# Binding the edge of the HypA sheet with a minibinder

The surface this binder covers on the hydrogenase nickel incorporation protein HypA is mostly β-sheet. One strand offers its backbone for pairing, hydrophobic side chains sit among lysines and aspartates, and a helix borders the site. The binder is a 93-residue miniprotein.

Target sequence: MHETHLIEPIIKGISEHAKKEGGKSVSKVKLKVGEFTGVKEDSLRETFSVLAKGTLLENARLEIVFFLGSRIEVISFDID

Starting design: QEIVEAVEAESLEEAKRIIRERVKEARRGRENYILILKVPPKIRDYVRKYIEAVVLNGADDPEIQRLMEENKDIILHVVKTKDGIFRLFIKLQ

Structure prediction before any mutation:
Amino acid sequence: MHETHLIEPIIKGISEHAKKEGGKSVSKVKLKVGEFTGVKEDSLRETFSVLAKGTLLENARLEIVFFLGSRIEVISFDID
Amino acid sequence: QEIVEAVEAESLEEAKRIIRERVKEARRGRENYILILKVPPKIRDYVRKYIEAVVLNGADDPEIQRLMEENKDIILHVVKTKDGIFRLFIKLQ
Repeated sequence: MHETHLIEPIIKGISEHAKKEGGKSVSKVKLKVGEFTGVKEDSLRETFSVLAKGTLLENARLEIVFFLGSRIEVISFDID
Repeated sequence: QEIVEAVEAESLEEAKRIIRERVKEARRGRENYILILKVPPKIRDYVRKYIEAVVLNGADDPEIQRLMEENKDIILHVVKTKDGIFRLFIKLQ
């Protein structure tokens, strides 16, 4: 899946951040997705789910907002 | 260098003013800035929506939109901890 290389660094970064804060899990992740990436919502959700397994994000609710842009970036995440 | 500031806001408008001011100040420094923002429970959802709008596209604030366009090396994101305290990260690239 071509979006794997876009999502993997995001999951790693959030997981490292949550561990540094002493979190037990991440309950929500909100991403903004550039329309020029060509990434489809269903494909993104599937890729995120696969890559999040075994991490603090495994059960996170994923929220997606599309915008006019060319990258995938983190808007917010919740640490429990 | 990293600057960490803890601030309390009593109203949505006060929170917006604080956020706008800190985003504007970050444009001049080489320093990453972490704003730890505590707000009353009754406005947390409103504050969260505002911060997320700022992070997405500068919200409806023309001054922030202009600053983001002029300072493309400013990156924002927000982390909510379980006590409802926001950590707004204002990063320079």

In the starting model, binder strand 3 and the loop after it form backbone hydrogen bonds with target I75, F77 and I79. Binder helix 2 lies against target I75 and reaches the charged target residues K28, K30, K32 and D78. Binder strand 4 meets the target's helix at H17 and E21.

All structures here are computed, as is every verdict on whether a mutation helps or hurts binding; nothing is measured. Each round makes one mutation in the working design, meaning the best-ranked sequence up to that point.

## The binder's strands 3 and 4

Round 1 makes L76→R in binder strand 3, and the variant is likely to bind HypA far less avidly than the starting design. The leucine only grazes target V74, yet with arginine there is no reliably modelled complex. So small a contact doesn't explain the loss, though a charge here may disturb the binder's own packing. L76 stays.

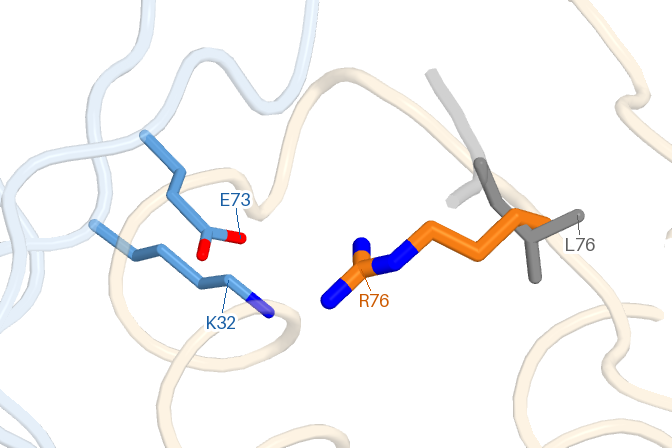
Binder L76→R laid onto the earlier design's pose near target K32 and E73, with the old side chain gray, the new one orange and target residues blue. Dashes in these pictures mark polar contacts in a single prediction; the text follows the consensus of the predictions, so the two can differ.

Round 2 tries V78→A, further along the same strand, which is expected to weaken the complex greatly. Binder V78 pairs its backbone with target I75 and F77 and rests its side chain on target S76. Alanine has the same backbone groups, but the variant finds no convincing docking position. Presumably the pairing needs support from a larger side chain that is more at home in a strand. The valine is kept.

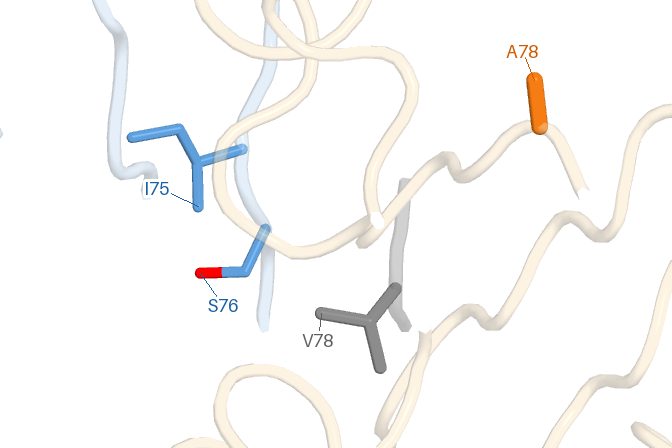
Binder V78→A superimposed on the earlier pose, beside target I75 and S76.

Round 3 moves to strand 4 with R87→P, which in the prediction strongly disfavors complex formation relative to the working design. Binder R87 lies against target E21 and forms a salt bridge with it, whereas the proline variant cannot be placed with confidence. Proline removes both the charge and the backbone NH, so a lost ion pair, a distorted strand or both could be responsible. The mutation is dropped.

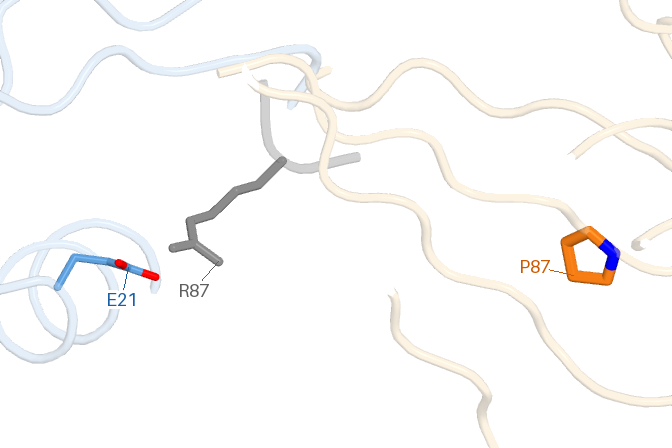
Binder R87→P overlaid on the earlier pose, with target E21.

## Around target I75, S76 and E21

Round 4 puts L56→D into binder helix 2, and this variant is predicted to bind much less avidly than the working design. The leucine nestles against target K32, V65 and I75, and its backbone hydrogen bonds to that lysine. With aspartate, no dependable arrangement emerges. The cost of burying a carboxylate against valine and isoleucine probably outweighs any attraction to the lysine, and L56 remains.

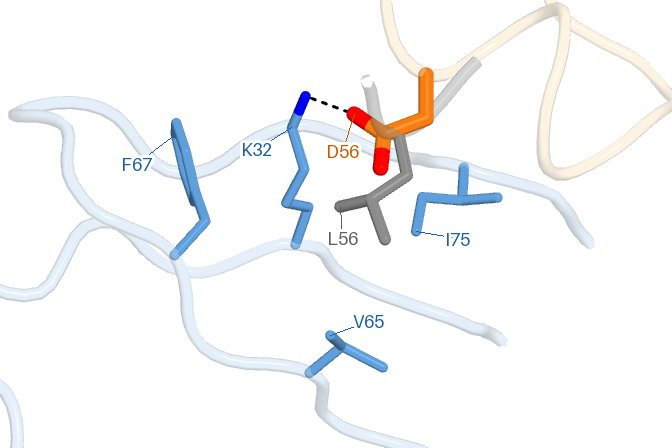
Binder L56→D among target K32, V65, F67 and I75.

Round 5 tests V78→K in strand 3, and a much weaker complex is expected. The valine's backbone pairing and its contact with target S76 give way to an uncertain placement. Lysine has plenty of length, so the likely trouble is a charge where the two strands close together. The working design is unchanged.

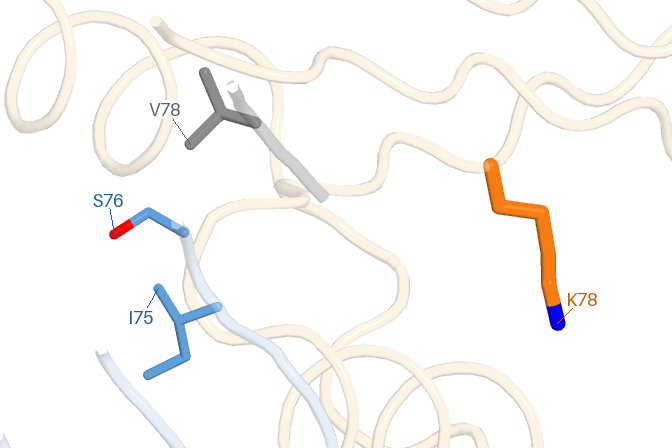
Binder V78→K set on the earlier pose, next to target I75 and S76.

Round 6 brings E52→Y to helix 2, and relative to the working design it is modelled as heavily disfavoring the complex. Binder E52 forms salt bridges with target K28 and K30, touches target I75 and S76, and hydrogen bonds to that serine. The tyrosine variant has no well-defined binding mode. Tyrosine can hydrogen bond but cannot offset the lysines' charge, which may be the deciding loss. E52 is retained.

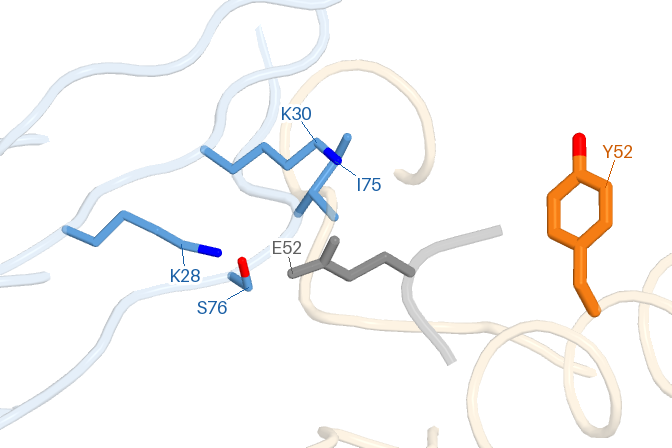
Binder E52→Y laid onto the earlier pose, with target K28, K30, I75 and S76.

Round 7 makes V78→T, a variant likely to bind far less avidly than the working design. Threonine nearly matches valine in shape and also suits strands, yet the model no longer settles on a position along target I75 to F77. Since the swap replaces a methyl with a hydroxyl, it suggests that binder position 78 needs hydrophobic character, even beside target S76. Valine stays.

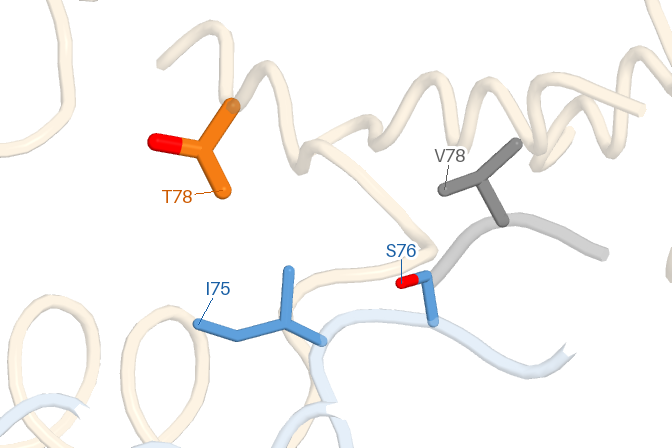
Binder V78→T superimposed on the earlier pose, alongside target I75 and S76.

Round 8 tries R87→A in strand 4, which is expected to weaken the complex severely. Alanine cannot form the salt bridge to target E21, and no trustworthy complex is found. It is much gentler on a backbone than proline, so the two results together point to the arginine side chain itself. R87 is kept.

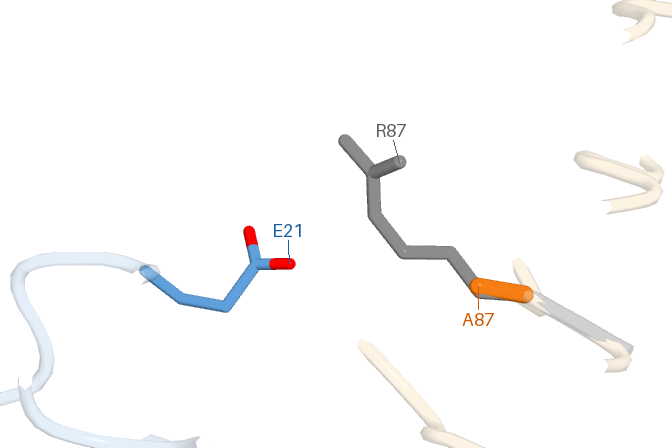
Binder R87→A placed on the earlier pose, near target E21.

Round 9 is E52→M, which the calculation suggests sharply disfavors complex formation compared with the working design. Methionine could in principle cover target I75, but it cannot replace the glutamate's salt bridges to target K28 and K30, and it is a poor hydrogen-bond partner for target S76. The binder's placement becomes unreliable, so nonpolar contact alone seems insufficient here. The glutamate remains.

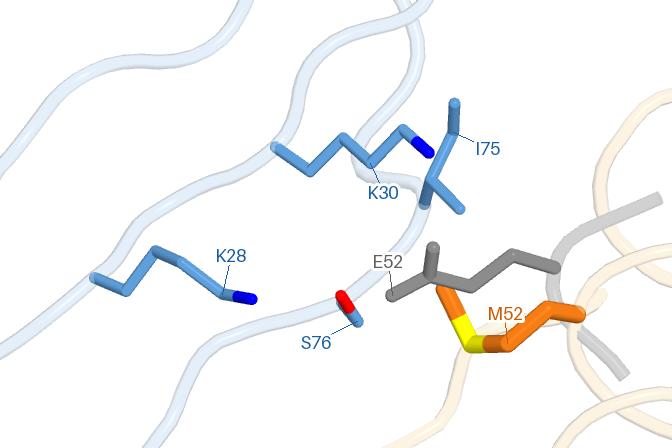
Binder E52→M with target K28, K30, I75 and S76.

## Along the target strand from V74 to I79

Round 10 makes V78→L, and the variant is likely to bind HypA more avidly than the working design. Leucine keeps the valine's backbone hydrogen bonds to target I75 and F77 and still leans on target S76. The partners are the same, so they don't explain the gain. A larger nonpolar side chain may fill the space better, which would also fit the poor results for small alanine, polar threonine and charged lysine. L78 enters the working design.

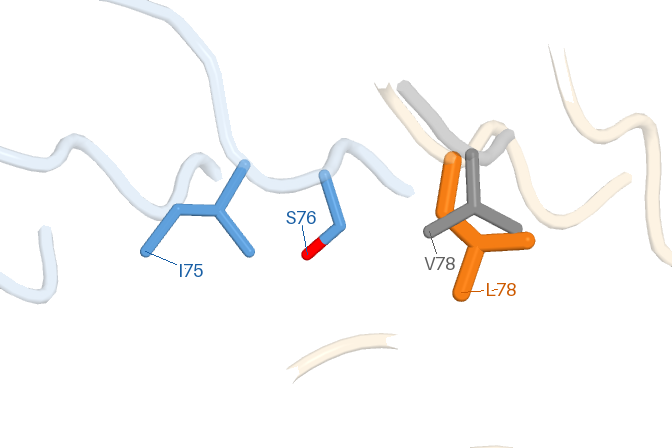
Binder V78→L beside target I75 and S76.

Round 11 changes the next strand residue, V79→K, and is expected to leave the complex far weaker. Side chains alternate along a strand, so binder V79 points away from binder L78 and meets target F77 and I79. The lysine variant yields no credible docked structure, plausibly because it pushes a charge into that hydrophobic patch. V79 stays.

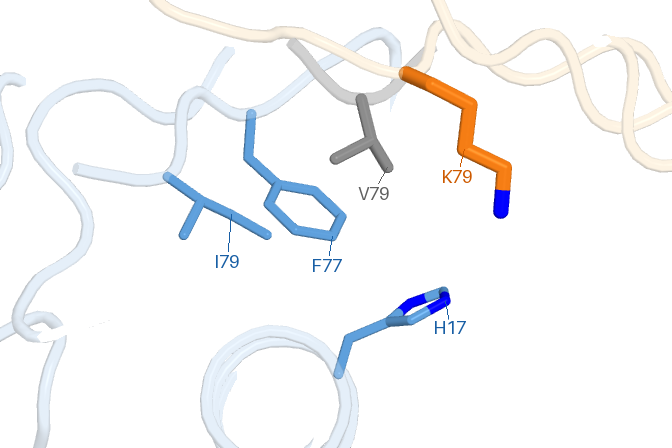
Binder V79→K overlaid on the earlier pose, with target H17, F77 and I79.

Round 12 tries R48→H in helix 2, predicted to disfavor binding strongly relative to the working design. Binder R48 forms a salt bridge with target D78 despite lying near the positive charge of target K28. With histidine, the geometry of the complex is unresolved. Histidine is shorter and mostly neutral, so it probably cannot reproduce the way arginine fits here. It is not adopted.

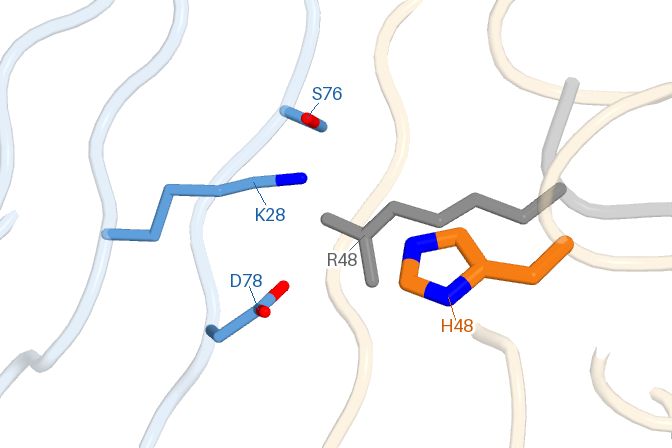
Binder R48→H near target K28, S76 and D78.

Round 13 puts H77→F into strand 3, giving a variant predicted to bind more avidly than the working design. The histidine only brushes target H17, V74, I75 and F77. The new ring settles against target V74 and the target's own F77. Turning glancing contacts into hydrophobic packing is a reasonable explanation for the gain. Binder F77 is carried forward with L78.

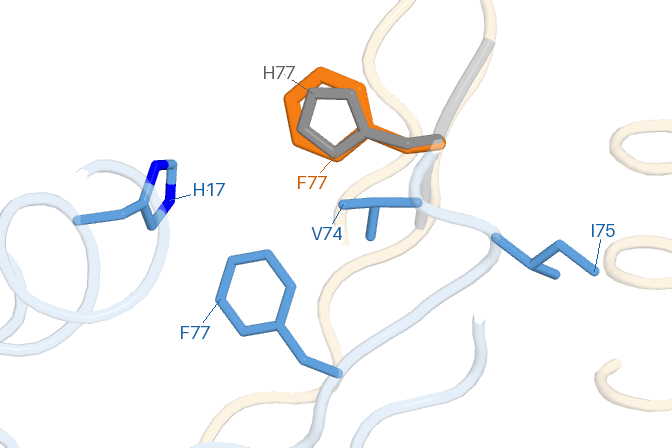
Binder H77→F among target H17, V74, I75 and F77.

## Helix 2 and the margin of the paired strands

Round 14 makes R48→K, which is expected to weaken the complex by a wide margin. The modelled lysine still forms a salt bridge with target D78 and still sits close to target K28, so the contacts don't account for the drop. Arginine's longer reach or flat guanidinium group may matter in a way that positive charge alone cannot supply. R48 is retained.

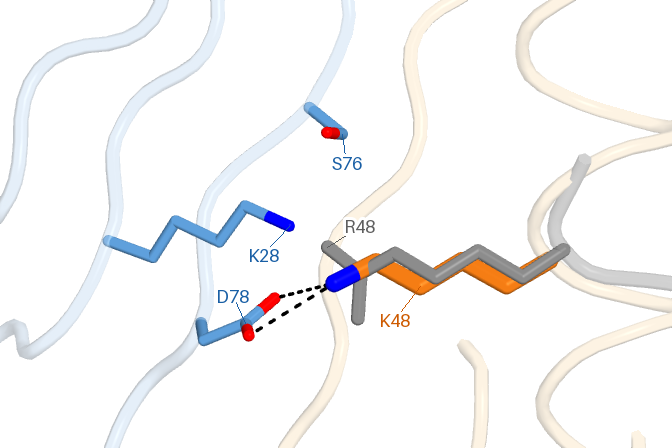
Binder R48→K with target K28, S76 and D78.

Round 15 tests E52→W, and relative to the working design it is computed to make complex formation much less favorable. At this stage the glutamate has a salt bridge to target K30, a hydrogen bond to target S76, and packing against target I75 and S76. The tryptophan variant cannot be docked with any certainty. As with tyrosine and methionine, a large neutral side chain appears unable to stand in for the carboxylate. E52 stays.

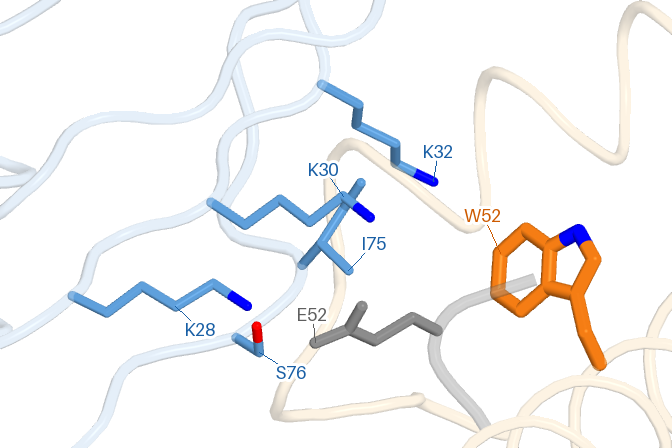
Binder E52→W laid onto the earlier pose, with target K28, K30, K32, I75 and S76.

Round 16 makes L76→M in strand 3, and this variant is likely to bind far more avidly than the working design. Methionine, like leucine, only skims target V74, so direct contact leaves the improvement unexplained. One possibility is that a flexible nonpolar chain helps the binder's own packing where charged arginine upsets it. M76 joins the working design.

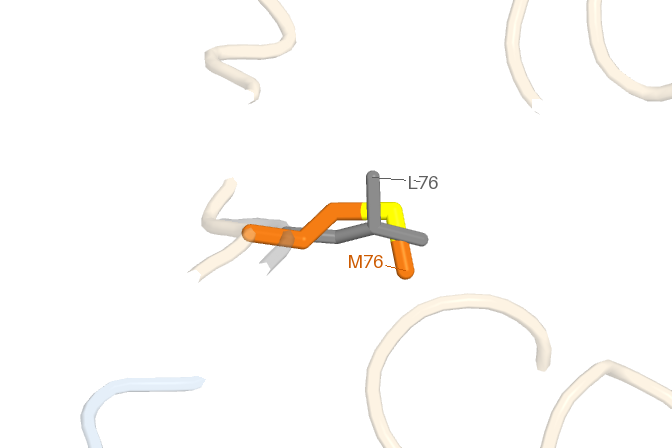
Binder L76→M, with no target residue close enough to be drawn.

Round 17 tries R48→I, which is expected to weaken the complex. In the working design the arginine rests against target K28 as well as pairing with target D78, while isoleucine makes no lasting contact with HypA. Elsewhere, binder K80 gains a salt bridge to target D78 but comes near the like charge of target K28, and binder K82 loses its backbone hydrogen bond to target I79. The substitute salt bridge may be why the penalty is milder than with histidine or lysine, although those are tested in earlier sequences. Arginine is kept.

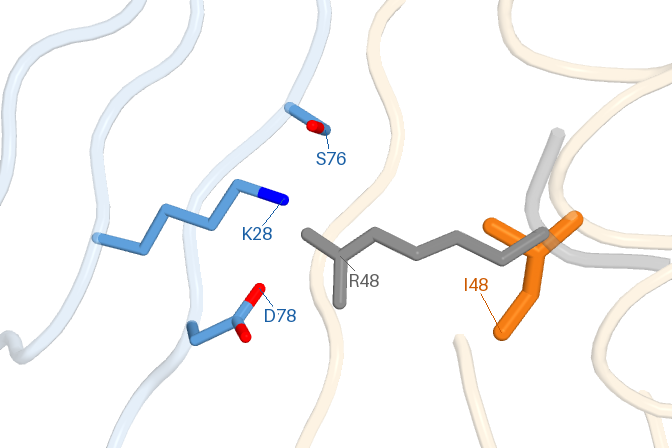
Binder R48→I near target K28, S76 and D78.

## The whole interface

The best design overall carries L76→M, H77→F and V78→L, side by side in strand 3. It ranks far above the start, and its interface is predicted with confidence.

Final sequence: QEIVEAVEAESLEEAKRIIRERVKEARRGRENYILILKVPPKIRDYVRKYIEAVVLNGADDPEIQRLMEENKDIIMFLVKTKDGIFRLFIKLQ

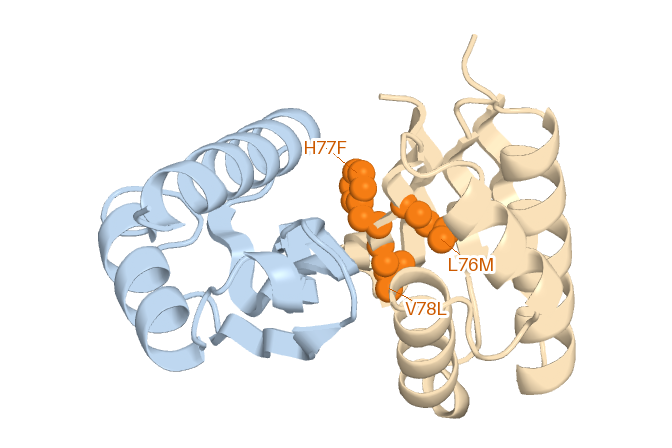
The final complex, with HypA pale blue, the binder pale orange and the side chains that differ from the start shown as orange spheres.

The predictions favor a binder that extends HypA's sheet, using the backbone of binder positions 78, 80 and 82 to pair with target I75, F77 and I79. Around that pairing they prefer nonpolar binder side chains: methionine at 76, phenylalanine at 77 against target V74 and F77, leucine at 78 over target S76, and valine at 79 against target H17, F77 and I79. On helix 2, binder V55 and L56 cover target I75, with the leucine also reaching target V65 and K32.

The favored charges are specific: binder R48 for target D78, binder E52 for target K30 and S76, and binder R87 for target E21. The predictions argue against arginine at binder position 76, lysine at 78 or 79, aspartate at 56, a small or polar residue at 78, large neutral residues at 52, and alanine or proline at 87. They also warn against assuming that a similar residue will do, since threonine for valine at 78 and lysine for arginine at 48 both carry large predicted penalties.